Side-chain swaps in a minibinder against a cytidyltransferase-like protein

The binder covers a patch of the cytidyltransferase-like domain-containing protein made up of a largely charged helix, a loop near the N-terminus, and a strand that runs into a glycine-rich loop. It is an 86-residue minibinder that meets this surface with its first and third helices and neighbouring loops. All structures and outcomes here are model predictions, untested at the bench.

Target sequence: MDKKFNTIDWRKSVIILSGGFDPIHKGHMRMFREASNLGHQVIVGLNSDDWLTRKKGKPFMKFYERKEILEGIKYISNVVKFDDSDDTARSLIHQVRSTYNGGMFNHDWEGNNPTGRKDYEIYFANGGDRGKGNTPEMDTCRKLDVTMLWNIGGGKIQSSSWLINGGKDE

Starting binder: MEENSYIKSPSQDWVDEQVAMLLAAGGETPEGKKLKKLYKKNLKLVKKARKTGGRPTVALLQDILSSSADVYDAIDELEAAIEAAQ

Co-folded model of the target and the binder:
């Protein structure tokens, strides 16, 4: 394995985050700040309005409002839509892996990606409320050579739903 | 290549400034003493990461992430304590 010391090269690291961000709060900003320390490319997968409806009844802000706000945040490189119909980020991980492999399955005659993008290390970063026992993306990350990171942005924090409800029910 | 030729992360500057401000306001409280201790631990891990030529191991970065989480929690606790004393 050429990862003998299992080290991170910031310039060649892509950090994947996902969420509804509805609305943004300081816990999300902490996640974005820490992700930007780990990798030059911070890719945020923004969940659909339908996902938010399934999770909390209805979106506070529609997808394009949430996307515009996130695109103003200096720690984020790109905000992308992804298929979240299975309530996971699996399709986001596939999408980013494909982007950073130059179409990932477009290999030369020796099996190498001729764009050189196989140099990039991709990380899927999880907040503090997740662990290995409740992370459905784990198998997808393993299959796609994506390293999972944990505890990004800190522990428990205010929720978007709690903020919308004026601080009730926390 | 010199250190100032790297793009320094704006998030470390923000955390450093936030901690300094909060410790000036409440550093002698139990919450302030806790923050000071956890922040010092975090900085030792960050210093270790810089000694690896700017390419820390994944394990070291995971330790830094966990330590940063403790610092953020301690920031929240001190903010709450300062607010409650007003």

Every swap is in the binder. Each step is compared with the baseline, the best design so far, which begins as the starting binder.

Step 1 pairs S9G with R55G, and my guess from the prediction is that they greatly weaken binding. In the baseline, loop residue S9 hydrogen-bonds to target N37, while binder R55 lies against target T7 and forms a salt bridge with target D9. Glycine offers neither side-chain interaction and may loosen both loops. The variant has no reliable pose and is dropped.

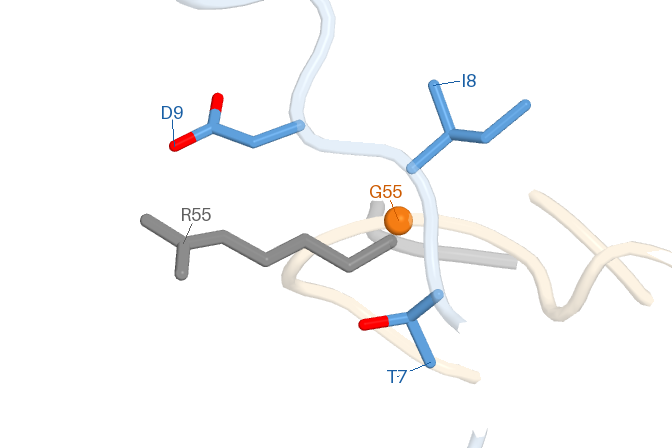
R55G overlaid on the earlier pose near target T7, I8 and D9, with the old side chain gray, the new residue orange and the target's residues blue. Only one of the repeated predictions is pictured each time, with dashes for its possible hydrogen bonds; the description keeps to bonds found in a majority of the models.

In the presence of L65V and Y72V, step 2, predicted binding appears sharply diminished. Both sit on helix 3, where L65 rests against target E34, L38 and I152, and Y72 covers target R30 and E34. Valine is shorter and less comfortable in a helix, which could explain why no convincing complex forms. The baseline stays.

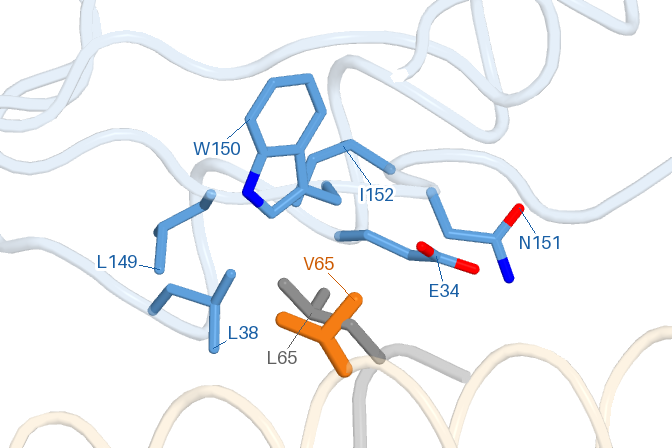
L65V among target E34, L38 and I152.

Step 3, variant S11Y/W14K/Y72Q, is predicted to be strongly affinity-lowering. On helix 1, S11 had hydrogen-bonded to target N37 and the backbone of target R33, while binder W14 leaned on that arginine. Removing two aromatic contacts while crowding a small position is a plausible cause, but the variant cannot be placed with confidence and is set aside.

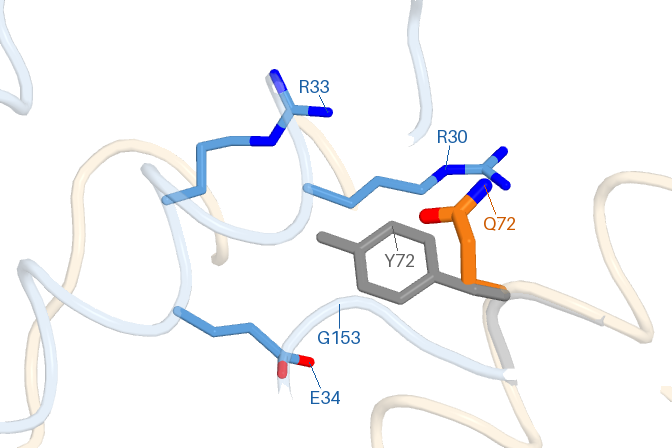
Y72Q overlaid on the earlier pose, beside target R30, R33, E34 and G153.

With S66D in step 4, the computed affinity for the target rises. The serine on helix 3 only grazed target N151, whereas aspartate hydrogen-bonds to it, probably helped by its longer reach. Elsewhere, binder Y6 gains contact with target W10, and binder V58 stops packing against target N6. S66D joins the baseline.

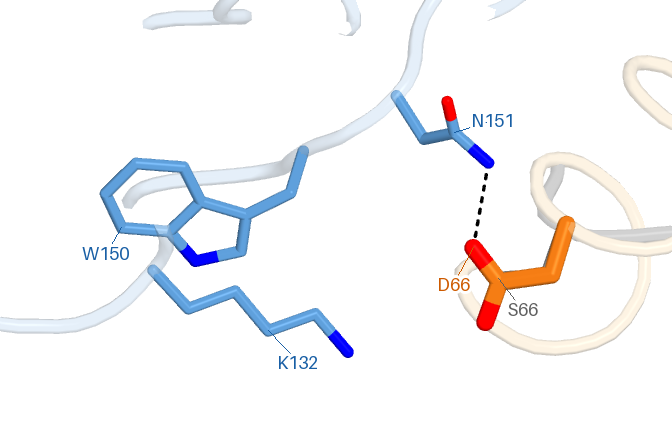
S66D with target K132, W150 and N151.

Step 5 combines E3N, Y6F and S11A, and I expect from the model that they strengthen binding. Binder loop position 3 has no lasting contact either way. Binder F6 keeps target W10 and adds target L38, a reasonable fit for a less polar ring. Binder A11 gives up the serine's hydrogen bonds but nestles against target R33, N37 and Y75. New hydrogen bonds link binder Q12 to target N37 and the backbones of binder G54 and target W10. All three swaps carry forward, with no way to credit just one.

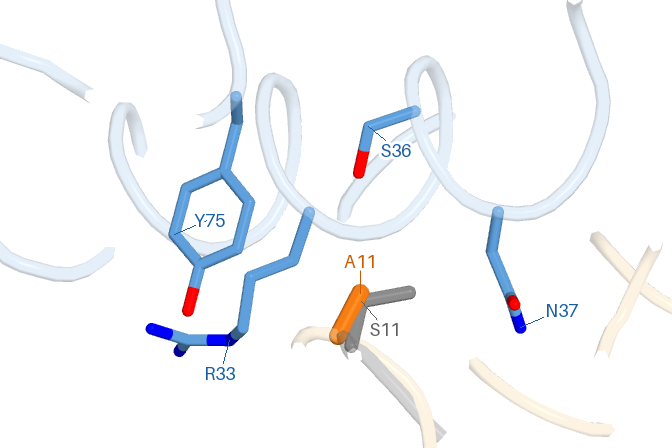
S11A beside target R33, S36, N37 and Y75.

In the presence of F6L, A11V and L65A, step 6, modelled binding appears diminished. Binder L6 loses target W10, and A65 only brushes the patch where leucine met target L38, L149 and I152. Binder V11 keeps the alanine's partners. Lost hydrophobic packing seems a likely cost, along with lost backbone bonds to target I8 and W10, and the baseline holds.

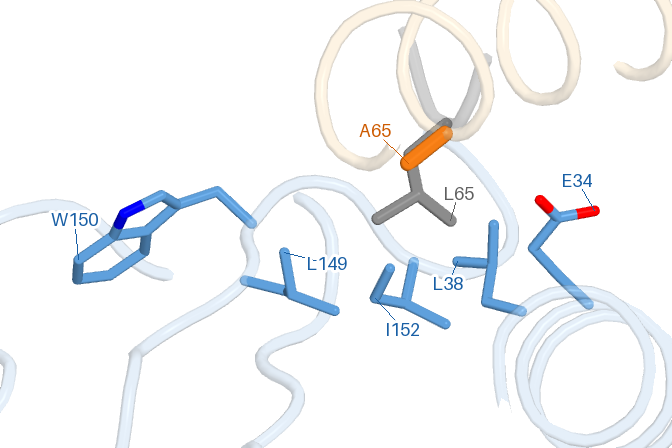
L65A facing target L38, L149 and I152.

Step 7, variant A11G/Q62M/A69M, is modelled as strongly affinity-lowering, with no dependable pose. Glycine removes the methyl group at binder position 11. On helix 3, methionine cannot reproduce the hydrogen bond from Q62 to the backbone of target W150, and it may be too large where A69 met target G154. None is kept.

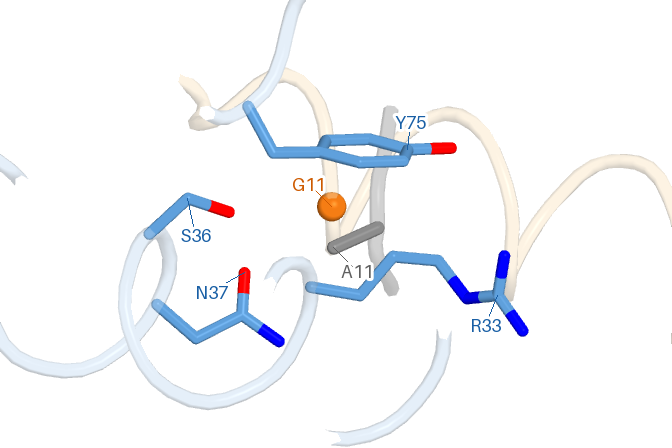
A11G near target R33, N37 and Y75.

With I7S and A59D in step 8, predicted affinity falls. Binder loop residue I7 had a backbone hydrogen bond to target N37. On helix 3, A59 had one to target K4 and also lay against target K4 and F5. Neither replacement holds a steady contact, suggesting that these side chains influence where the backbone settles. The baseline is unchanged.

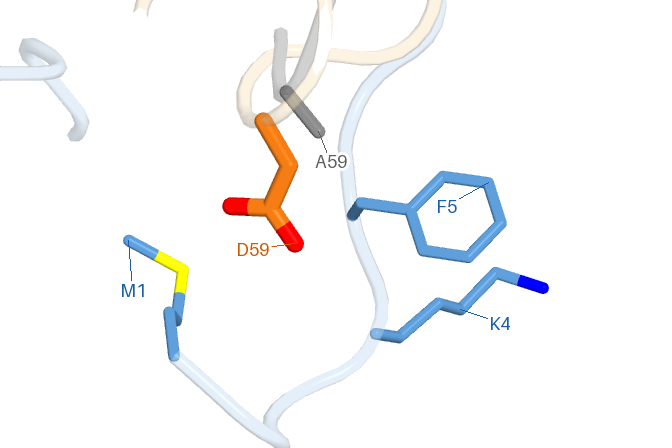
A59D next to target M1, K4 and F5.

Step 9 brings L65V and D76A, and my guess from the model is that they weaken binding a great deal. Binder V65 still reaches target L38 and I152 but loses L149. Further along helix 3, D76A removes the salt bridges to target K26 and R30. Leaving those positive charges without their partner probably hurts, although the two swaps are not separated here. Both are discarded.

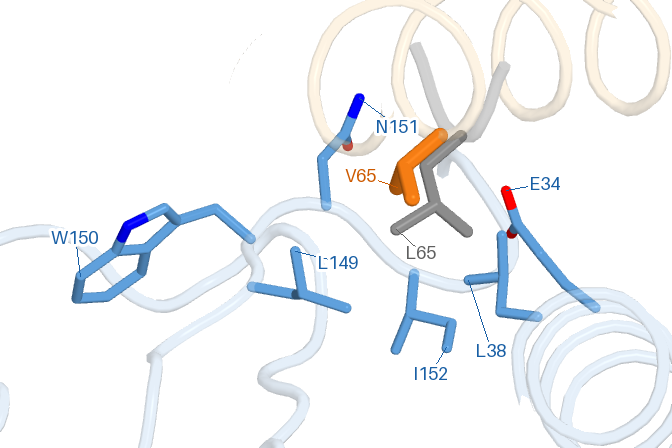
L65V with target L38, L149 and I152.

In the presence of I7H alone, step 10, computed binding appears reduced. The backbone bond to target N37 disappears again, as do contacts from binder T57 and V58 to target F5 and K4. Isoleucine may help shape its loop, though the contacts do not show how. It stays in the baseline.

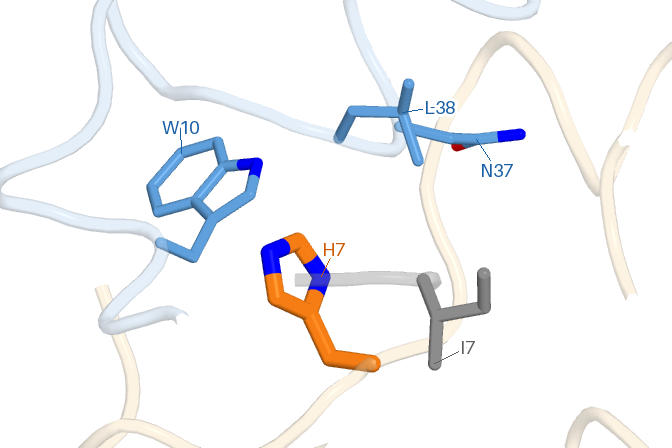
I7H near target W10, N37 and L38.

Step 11, variant I64K, is predicted to be affinity-lowering. This helix 3 position trades hydrophobic contact with target L38 for a salt bridge to target E34, and the hydrogen bonds from binder Q12 and G54 vanish. The new charge pair apparently does not repay those losses, so the isoleucine is retained.

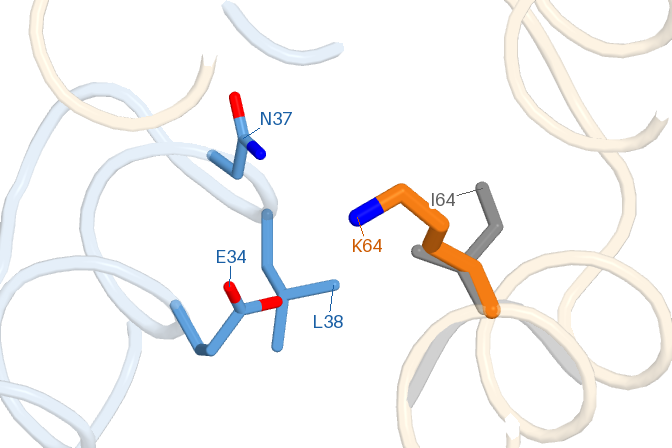
I64K beside target E34, N37 and L38.

With I7D, R55K and L65I in step 12, modelled affinity drops. Binder D7 loses the backbone bond to target N37, and K55, despite keeping the positive charge, makes no salt bridge to target D9. Binder I65 retains the leucine's partners and adds target N151. The binder also shifts and loses backbone bonds to target I8 and W10, so I suspect the loop swaps. Nothing carries forward.

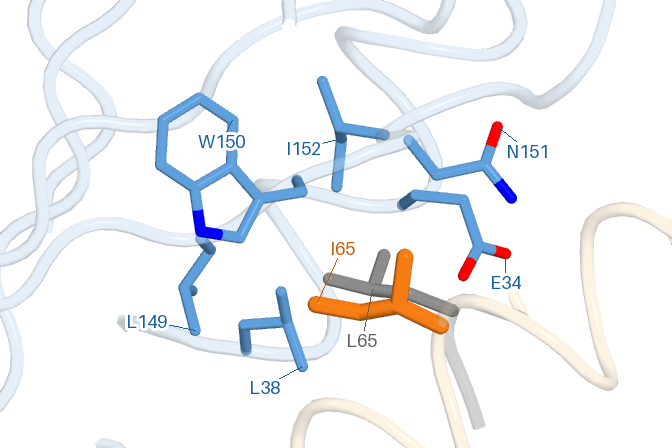
L65I among target L38, L149, N151 and I152.

Step 13 puts L61R, I64Y and Y72E on helix 3, and I expect them to weaken binding severely. Binder R61 exchanges packing against target L38 for hydrogen bonds to its backbone and to target S13 and Y123. Binder Y64 keeps target L38 and bonds to target N37. Binder E72 pairs with target R33 but sits close to the negative target E34. That repulsion and the cost of burying an arginine may outweigh the added bonds. The baseline stands.

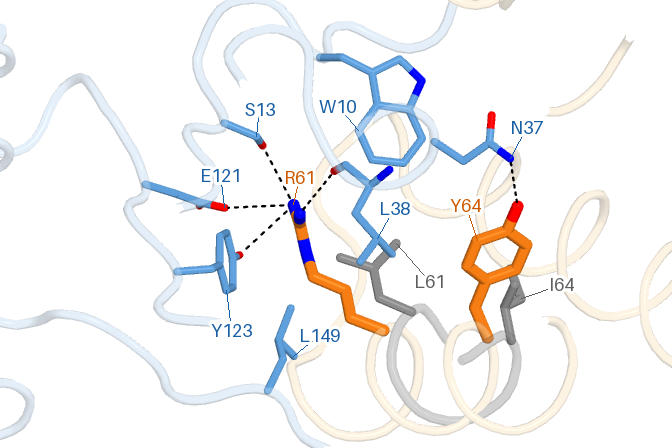
L61R and I64Y with target S13, N37, L38 and Y123.

In the presence of V15I and L61V, step 14, predicted binding appears enhanced. Position 15 on helix 1 makes no stable target contact before or after. Binder V61 keeps target L38 and touches target I8 in place of Y123. Binder F6, P10 and A11 pick up target N37, Y75 and E34 respectively, while A11 leaves target N37 and Y75 and binder Q12 loses its hydrogen bond. The smaller valine may let the helices seat better, but V15I could contribute too. Both enter the baseline.

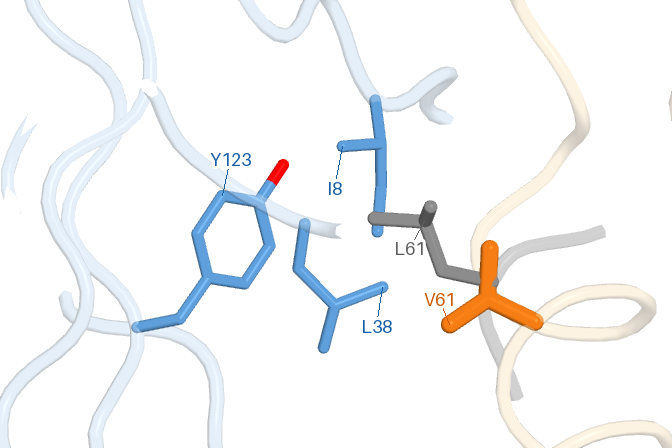
L61V with target I8, L38 and Y123.

Step 15, variant A11S, is computed to be roughly affinity-preserving. Serine keeps the contacts with target R33 and E34 and restores a hydrogen bond to target N37, while binder D66 gains a salt bridge to target K132. These bring no clear benefit, perhaps because polar groups must shed water to pair up. The baseline keeps alanine.

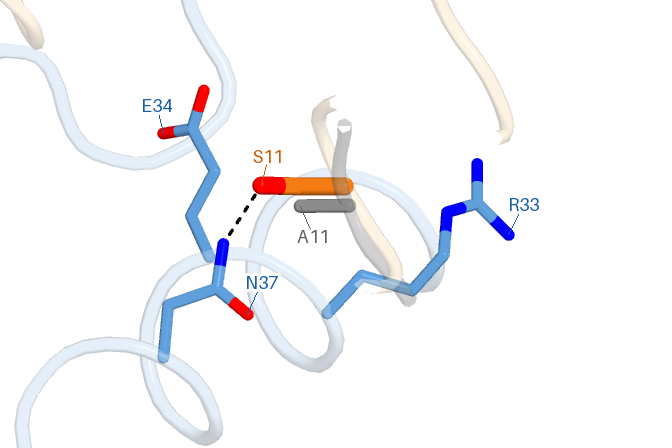
A11S beside target R33, E34 and N37.

With V61K and L65N in step 16, expected affinity falls steeply. The old side chains together covered target I8, L38 and I152. A charge and an amide are probably poor partners for that greasy surface, and no trustworthy pose emerges. Neither swap is adopted.

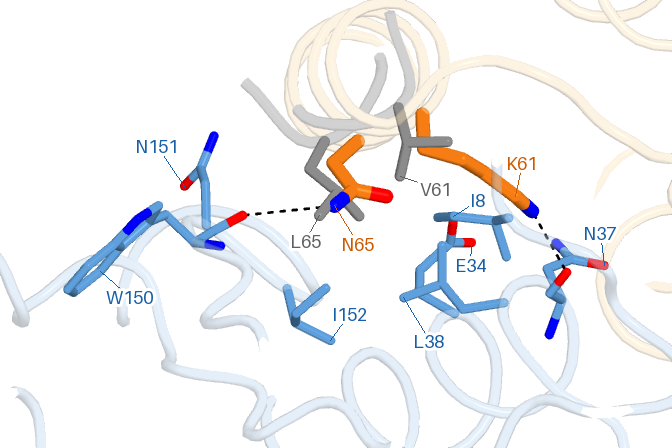
L65N and V61K near target I8, L38 and I152.

Step 17 combines P10Y, P56D and Q62I, and my guess from the prediction is that they weaken binding substantially. Binder Y10 loses the proline's contact with target Y75, and I62 loses both packing and hydrogen bonding to target W150. Binder D56 preserves the backbone bond to target I8. The binder moves and also gives up contacts with target N37, so the damage may be spread out. The baseline remains.

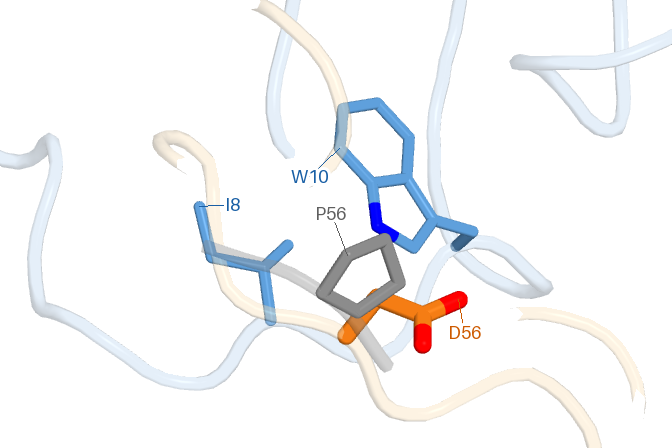
P56D next to target I8 and W10.

The best design overall is the step 14 baseline, carrying E3N, Y6F, S11A, V15I, L61V and S66D. It is predicted to bind far better than the start, with a confidently modelled interface.

Final binder: MENNSFIKSPAQDWIDEQVAMLLAAGGETPEGKKLKKLYKKNLKLVKKARKTGGRPTVALVQDILDSSADVYDAIDELEAAIEAAQ

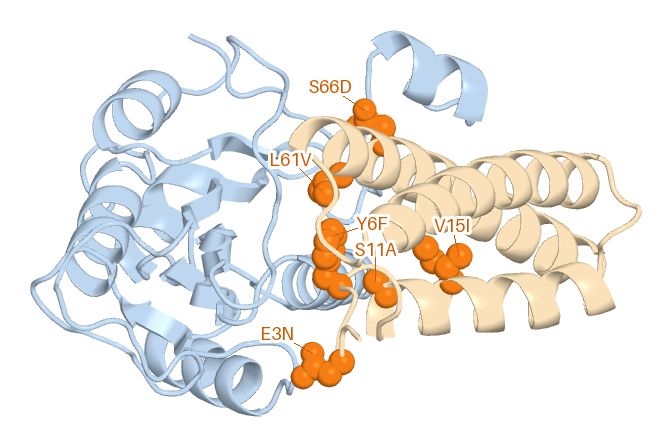
The whole final complex, with the target pale blue, the binder pale orange and side chains that differ from the start as orange spheres.

For this target, the predictions favor a hydrophobic centre on helix 3, with V61 and L65 over target I8, L38 and I152, and I64 retained alongside. Around it they favor binder Q62 for the backbone of target W150, D66 for target N151, aromatic Y72 across target R30 and E34, and acidic D76 for target K26 and R30. Of the swaps kept, only S66D shows its benefit in isolation.

Outside that helix, they favor binder F6 beside target L38, isoleucine at binder position 7, alanine or serine at 11, W14 against target R33, and R55 paired with target D9. They argue against charged or polar groups in the hydrophobic centre, shortening binder L65, placing an acid next to target E34, and putting glycine at contact positions, although most of those warnings come from combined swaps. Extra hydrogen bonds or salt bridges do not reliably improve predicted binding, especially when they replace packing.